How do you get a small helical protein to hold on to a patch of β-sheet that is mostly greasy but has charged residues around its rim? Nonpolar side chains have to fit the patch without crowding it, and any charge that gets covered needs a partner. That is the problem at this site on the Cupin 2 conserved barrel domain-containing protein from Candidatus Magasanikbacteria bacterium. All structures and binding outcomes here are computed predictions, not measurements.

Target sequence: MAKREKNLERFIEIFAFTEDTSKQGRVLESVKVGDVYMSRLRIAPGVTTGNYYYSDTNVLMSVECGAVMMYCENVETKERIEMKVKPGEKLIEIGPKVARATKNIGKKDAILIFFSDKPLRSSTSFSYVVI

Starting 65-residue minibinder: DRAKRLLARFAMRVARSRVRRLKKAREKGESTKSIERVYGFVLRTFISLLKRFGLEDVVEEIRSL

The predicted pose of the binder on its target:
Amino acid sequence: MAKREKNLERFIEIFAFTEDTSKQGRVLESVKVGDVYMSRLRIAPGVTTGNYYYSDTNVLMSVECGAVMMYCENVETKERIEMKVKPGEKLIEIGPKVARATKNIGKKDAILIFFSDKPLRSSTSFSYVVI
Amino acid sequence: DRAKRLLARFAMRVARSRVRRLKKAREKGESTKSIERVYGFVLRTFISLLKRFGLEDVVEEIRSL
Repeated sequence: MAKREKNLERFIEIFAFTEDTSKQGRVLESVKVGDVYMSRLRIAPGVTTGNYYYSDTNVLMSVECGAVMMYCENVETKERIEMKVKPGEKLIEIGPKVARATKNIGKKDAILIFFSDKPLRSSTSFSYVVI
Repeated sequence: DRAKRLLARFAMRVARSRVRRLKKAREKGESTKSIERVYGFVLRTFISLLKRFGLEDVVEEIRSL
């Protein structure tokens, strides 16, 4: 019996992210292209996620959907910033040693896009309570 | 603006990587479909952000590669 592959009409592109559902109330998806990582974070209403910083990673962040409150603290200087971020409003650089937490303050999922030169998970992250 | 410079830097690194990967695949006679798919999605995202934040000169540079 010959193996038959399904014929698919290829008028759409299918893009597979690496998915991380290890933390409740949020889904993180990531892909590496060249030496840059693109990550997408979905946060359920009312959920706070984050509370970590990186020793050596620069992270670029944009809110694409929903409304979030960002809480940032430089772990060395203890300077703090708290700000509401609306979709498309701001392009935010989060440097090394800046801890962050993000809360979805809306009634639907919030979607954030990140770019970084290193993986956002396990490799260089350190827990740090911001809120 | 540091965030804009970082955006441009990341976008250009990805764009140049795409060129190198496509060239290498073509030289080996390999399919370019996966490269075009993955890089295309990421670069479209970069282009959207670059336009939103006023970096159209970087978009033109990407398109000239």

In the starting model, binder helix 1 lies across target Val36, Leu60, Leu91 and Glu93, while helix 2 covers target Phe15, Phe17 and Met38. Both reach target Val33 and Phe115. Each variant makes two substitutions in the current lead, meaning the best binder so far, so an outcome always belongs to the pair.

With phenylalanine 41 to tyrosine and serine 64 to alanine applied, predicted binding is enhanced. On helix 2, the new tyrosine rests against target Phe17 and Met38 just as the phenylalanine did, adding a hydroxyl while keeping the ring. Position 64, on helix 3, makes no lasting target contact either way. The contacts alone don't explain the gain, but both substitutions carry forward.

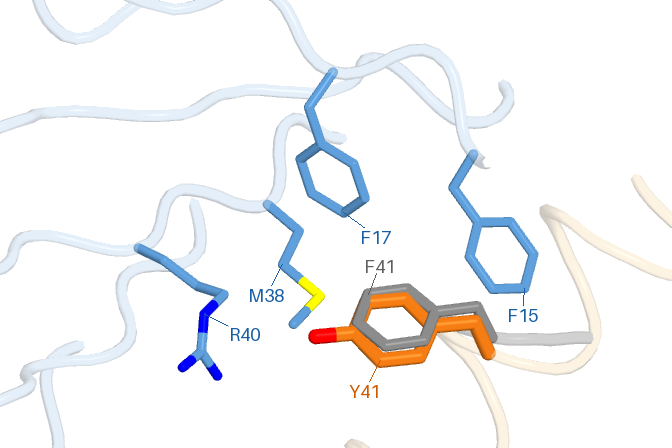
Phenylalanine 41 to tyrosine, with the old side chain gray, the new one orange, and target Phe15, Phe17, Met38 and Arg40 blue. In every panel, a dashed line is a polar contact in that particular model; the description keeps to bonds found in a majority of the models.

The variant with phenylalanine 10 to threonine and valine 42 to leucine is expected to be far less able to bind. In the lead, Phe10 on helix 1 touches target Val36, Phe115 and Ser116, and Val42 on helix 2 meets target Val33 and Met38. The variant cannot be placed reliably. Losing the ring may leave a hollow, while leucine may crowd its neighbors.

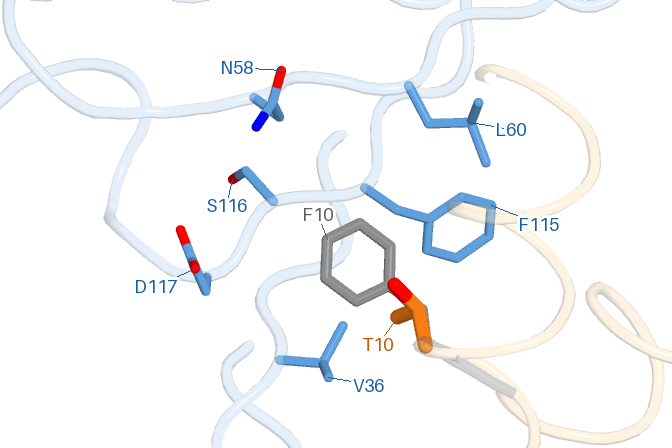
Phenylalanine 10 to threonine, overlaid on the earlier pose, with target Val36, Leu60, Phe115 and Ser116.

Set against the current lead, arginine 37 to tyrosine with phenylalanine 53 to glutamate is predicted to underperform badly. Both sit on helix 2. Position 37 touches target Phe15 before and after, whereas Glu53 keeps the phenylalanine's contact with target Leu91 but loses Lys90. A carboxylate is probably a poor replacement for a ring lying against hydrocarbon.

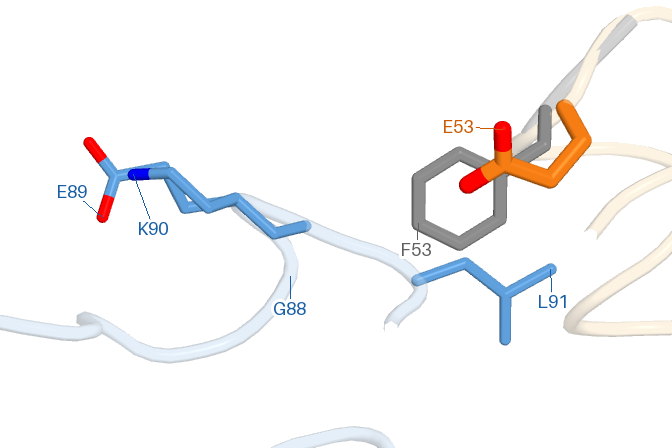
Phenylalanine 53 to glutamate, beside target Gly88, Glu89, Lys90 and Leu91.

Basically, leucine 6 to isoleucine plus phenylalanine 53 to tryptophan pushes predicted binding sharply downward. Ile6 on helix 1 still meets target Leu60 and Glu93, and Trp53 adds target Glu89 to Lys90 and Leu91. The contacts give no clear reason for the drop, though the altered branching or bigger ring may fit awkwardly.

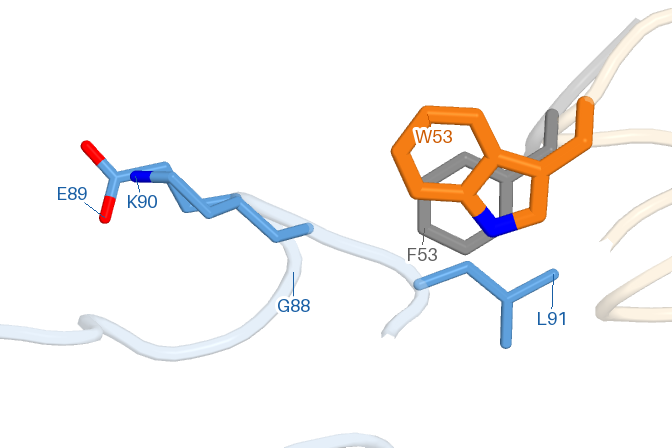
Phenylalanine 53 to tryptophan, beside target Gly88, Glu89, Lys90 and Leu91.

With leucine 7 to phenylalanine and arginine 13 to tyrosine, both on helix 1, modelled binding is greatly reduced. Leu7 normally nestles against target Leu60 and Leu91, while Arg13 only grazes target Asp35, Val36 and Asp117. No dependable bound arrangement emerges. Phenylalanine could be too bulky here, and tyrosine removes a positive charge near two acids.

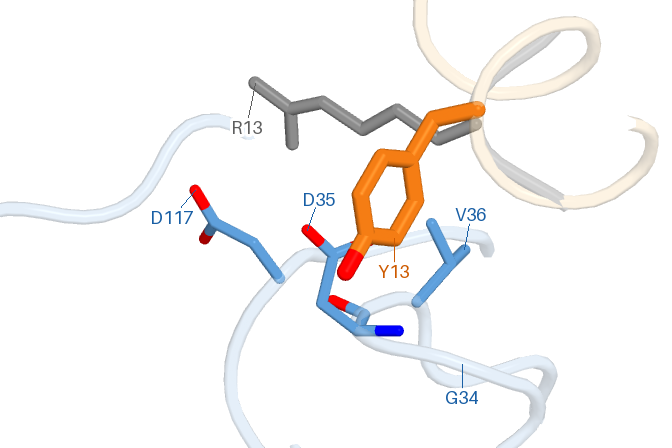
Arginine 13 to tyrosine, overlaid on the earlier pose, with target Asp35, Val36 and Asp117.

Changing arginine 2 to alanine and alanine 3 to serine is predicted to leave the binder less able to bind. At the start of helix 1, Arg2 forms a salt bridge with target Glu93, which alanine hardly reaches. Ser3 keeps the contact with target Leu91 and adds a hydrogen bond to its backbone, but that apparently doesn't make up for the lost charge pair.

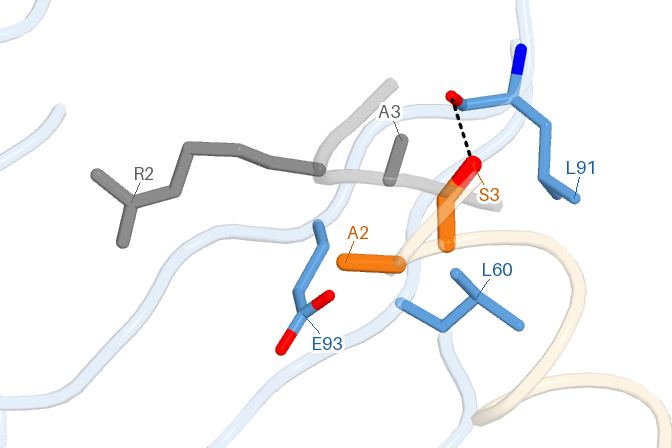
Arginine 2 to alanine and alanine 3 to serine, with target Leu60, Leu91 and Glu93.

Compared with the current lead, lysine 4 to leucine with tyrosine 39 to arginine falls far behind in the prediction. Lys4 on helix 1 merely brushes target Leu91, but Tyr39 on helix 2 lies on target Val33 and hydrogen-bonds to the backbone of Gly34. The variant's placement is uncertain, perhaps because flexible, charged arginine can't do both of the tyrosine's jobs.

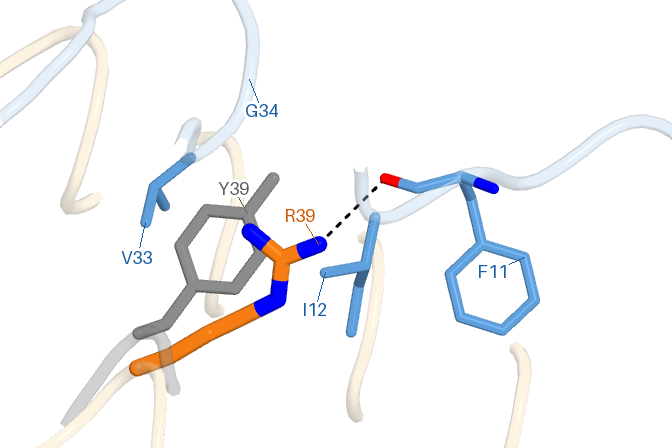
Tyrosine 39 to arginine, with target Phe11, Ile12, Val33 and Gly34.

Arginine 2 to glutamate plus leucine 7 to glutamine drives computed binding steeply down. The model finds no convincing complex. A likely reading is that the salt bridge to target Glu93 turns into repulsion, while a polar amide replaces the hydrocarbon against target Leu60 and Leu91.

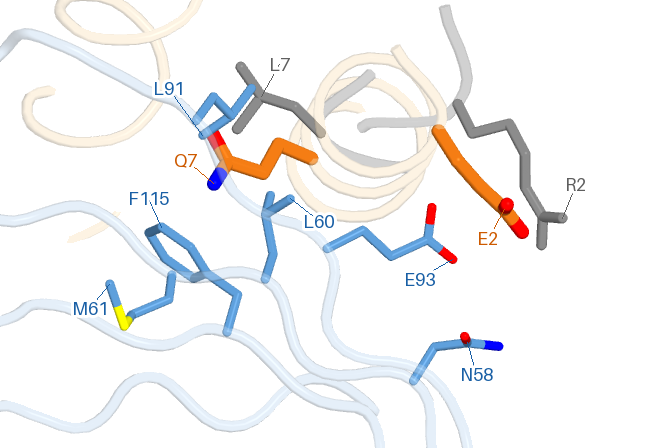
Arginine 2 to glutamate and leucine 7 to glutamine, overlaid on the earlier pose, with target Leu60, Leu91 and Glu93.

With alanine 3 to proline and phenylalanine 46 to threonine applied, predicted binding improves. Pro3 keeps target Leu91 and also reaches Glu93, and proline is often tolerated in a helix's first turn, where no backbone NH is needed for helical hydrogen bonding. Thr46 on helix 2 still touches target Phe115. Elsewhere, binder Phe10 gains target Leu60 and Asp117, and binder Arg13 hydrogen-bonds to the backbone of target Asp35, suggesting that helix 1 settles differently. This variant becomes the current lead.

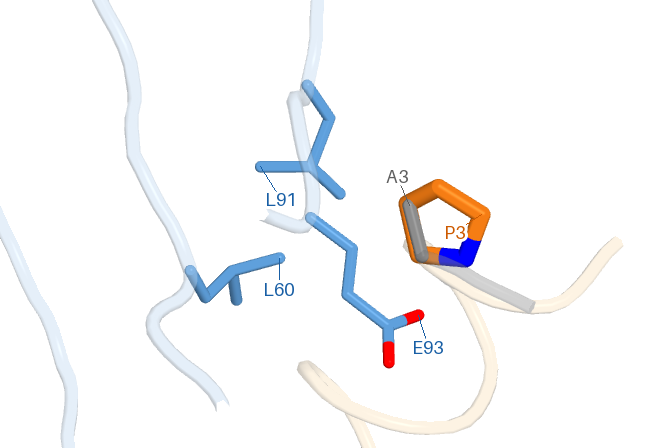
Alanine 3 to proline, with target Leu60, Leu91 and Glu93.

The variant with proline 3 to methionine and valine 38 to tyrosine is expected to bind much more weakly. It gives up proline's fit against target Leu91 and Glu93, and puts a large ring on helix 2 where valine just skims target Val31 and Val33. With no trustworthy pose to inspect, crowding is only a guess.

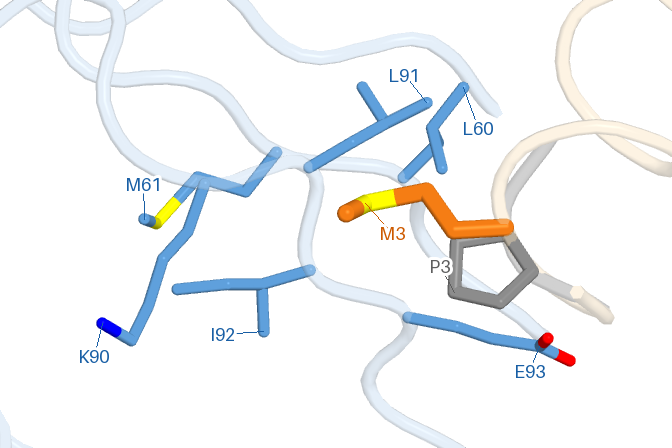
Proline 3 to methionine, overlaid on the earlier pose, with target Leu60, Leu91 and Glu93.

Against the current lead, valine 14 to isoleucine with tyrosine 41 to phenylalanine is computed to do far worse. Val14 on helix 1 sits against target Val33 and Val36, and Tyr41 against target Phe17 and Met38, but the variant has no well-defined placement. The result fits the earlier hint that the hydroxyl helps, although isoleucine's extra carbon could equally be responsible.

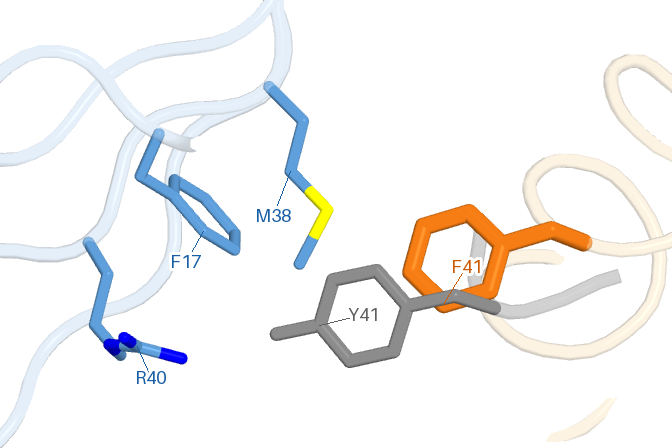
Tyrosine 41 to phenylalanine, with target Phe17, Met38 and Arg40.

Arginine 37 to methionine plus valine 38 to isoleucine sends predicted binding a long way down. In this lead, Arg37 has no persistent target contact and Val38 only brushes target Val31 and Val33, yet the variant no longer docks convincingly. Such light contacts don't account for the loss.

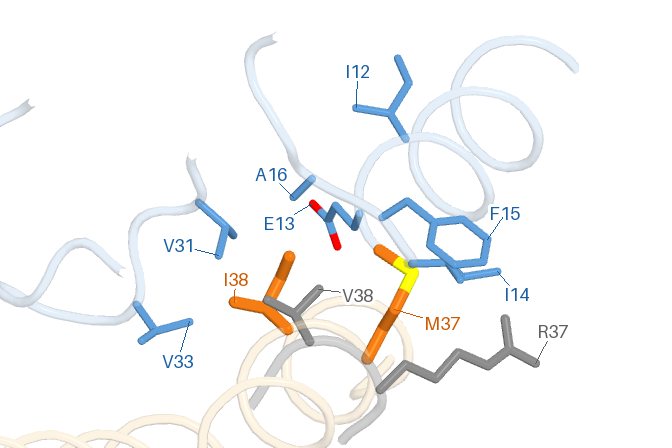
Arginine 37 to methionine and valine 38 to isoleucine, overlaid on the earlier pose, with target Glu13, Phe15, Val31 and Val33.

With arginine 37 to valine and phenylalanine 53 to aspartate, expected binding is severely reduced. Arg37 has no steady partner to lose, but Phe53 lies along target Glu89, Lys90 and Leu91. The new complex is unresolved. As with glutamate, an acid probably suits this loop poorly, and valine may also weaken the helix.

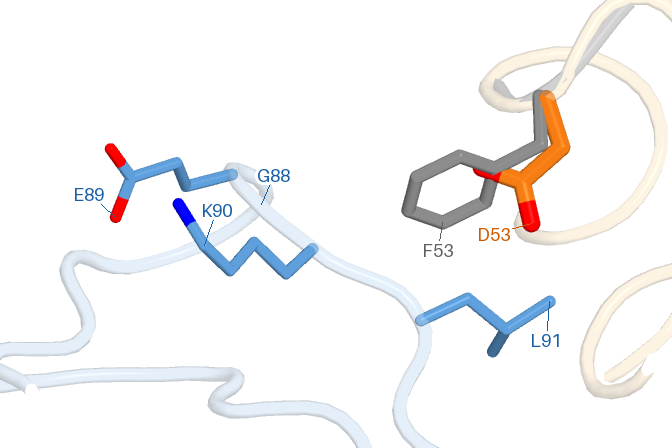
Phenylalanine 53 to aspartate, overlaid on the earlier pose, with target Glu89, Lys90 and Leu91.

Changing lysine 4 to methionine and threonine 45 to leucine is predicted to leave the binder far less able to bind. Lys4 scarcely reaches target Leu91, while Thr45 on helix 2 rests on target Met38. The variant settles into no reliable position, so although leucine seems a natural partner for methionine, there may be no room for it.

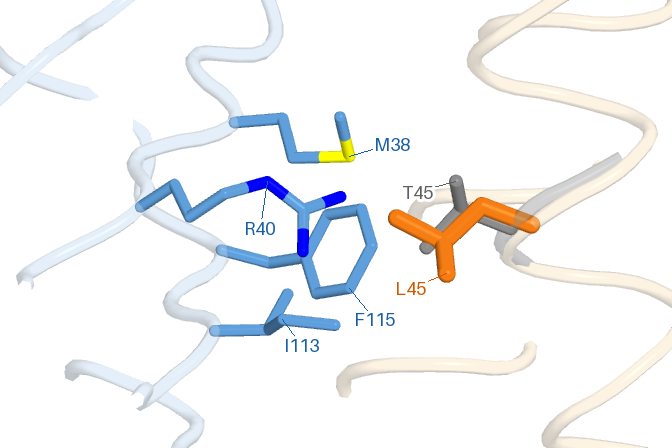
Threonine 45 to leucine, overlaid on the earlier pose, with target Met38, Arg40, Ile113 and Phe115.

Next to the current lead, valine 38 to methionine with arginine 52 to leucine is modelled as much weaker. Val38 lightly touches target Val31 and Val33, and Arg52 on helix 2 leans on target Gly88. The variant's contacts can't be trusted, but leucine rules out the salt bridge to target Glu64 seen in the starting model, and methionine may be too long.

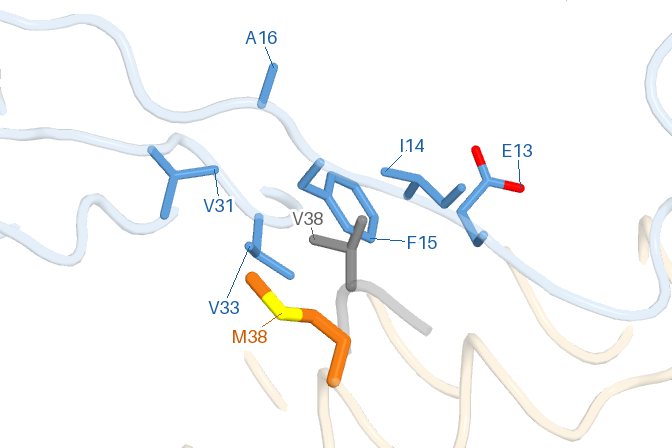
Valine 38 to methionine, with target Phe15, Val31 and Val33.

Basically, lysine 33 to arginine plus threonine 46 to leucine pushes predicted binding upward. Binder position 33, on helix 2, has no consistent target contact with either residue. Leu46 keeps the contact with target Phe115, while binder Arg13 loses its hydrogen bond to the backbone of target Asp35. Leucine plausibly offers more nonpolar surface than threonine with less bulk than phenylalanine, though its effect isn't isolated. Both substitutions are kept.

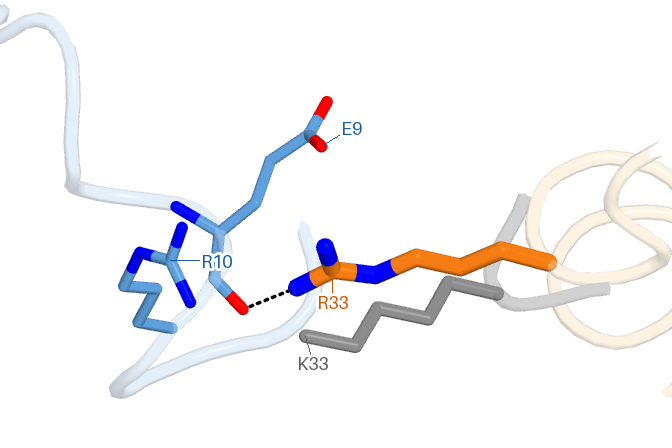
Lysine 33 to arginine, with target Glu9 and Arg10.

That variant is the best overall and is predicted to bind far better than the start, from which it differs by Pro3, Arg33, Tyr41, Leu46 and Ala64.

Final sequence: DRPKRLLARFAMRVARSRVRRLKKAREKGESTRSIERVYGYVLRTLISLLKRFGLEDVVEEIRAL

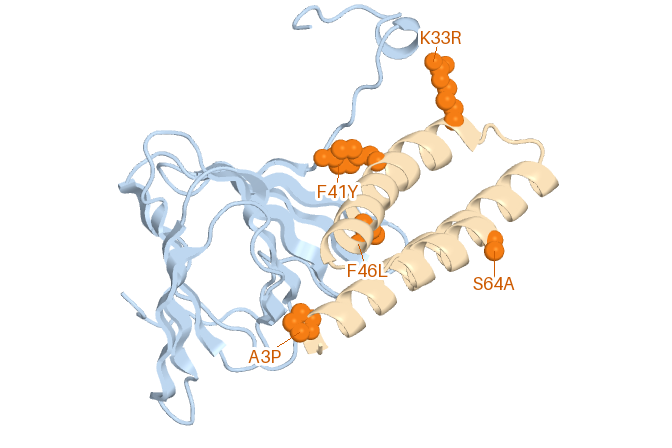
The final complex, with the target pale blue, the binder pale orange, and side chains that differ from the start as orange spheres.

So what does this target want? The predictions favor a closely fitted nonpolar center. On helix 1, that means Pro3, Leu6 and Leu7 over the target's Leu60 and Leu91 patch, Phe10 spanning target Val36 and Phe115, and Val14 by target Val33. On helix 2, it means compact Val38, Val42 and Thr45, with Leu46 and Leu49 on target Phe115 and Phe53 along the target loop from Glu89 to Leu91.

Around the rim, the favored design uses tyrosines and arginines. Binder Tyr39 and Tyr41 combine packing with hydrogen bonds to the target's Gly34 backbone and Arg40, respectively. Binder Arg2 pairs with target Glu93, Arg13 with target Asp35 and Asp117, and Arg52 with target Glu64.

Bearing in mind that every substitution comes with a partner, the predictions argue against removing those arginines or binder Arg37, putting polar residues at binder positions 7 and 10, placing an acid or tryptophan at 53, or enlarging the side chains at 7, 14, 38, 42 and 45.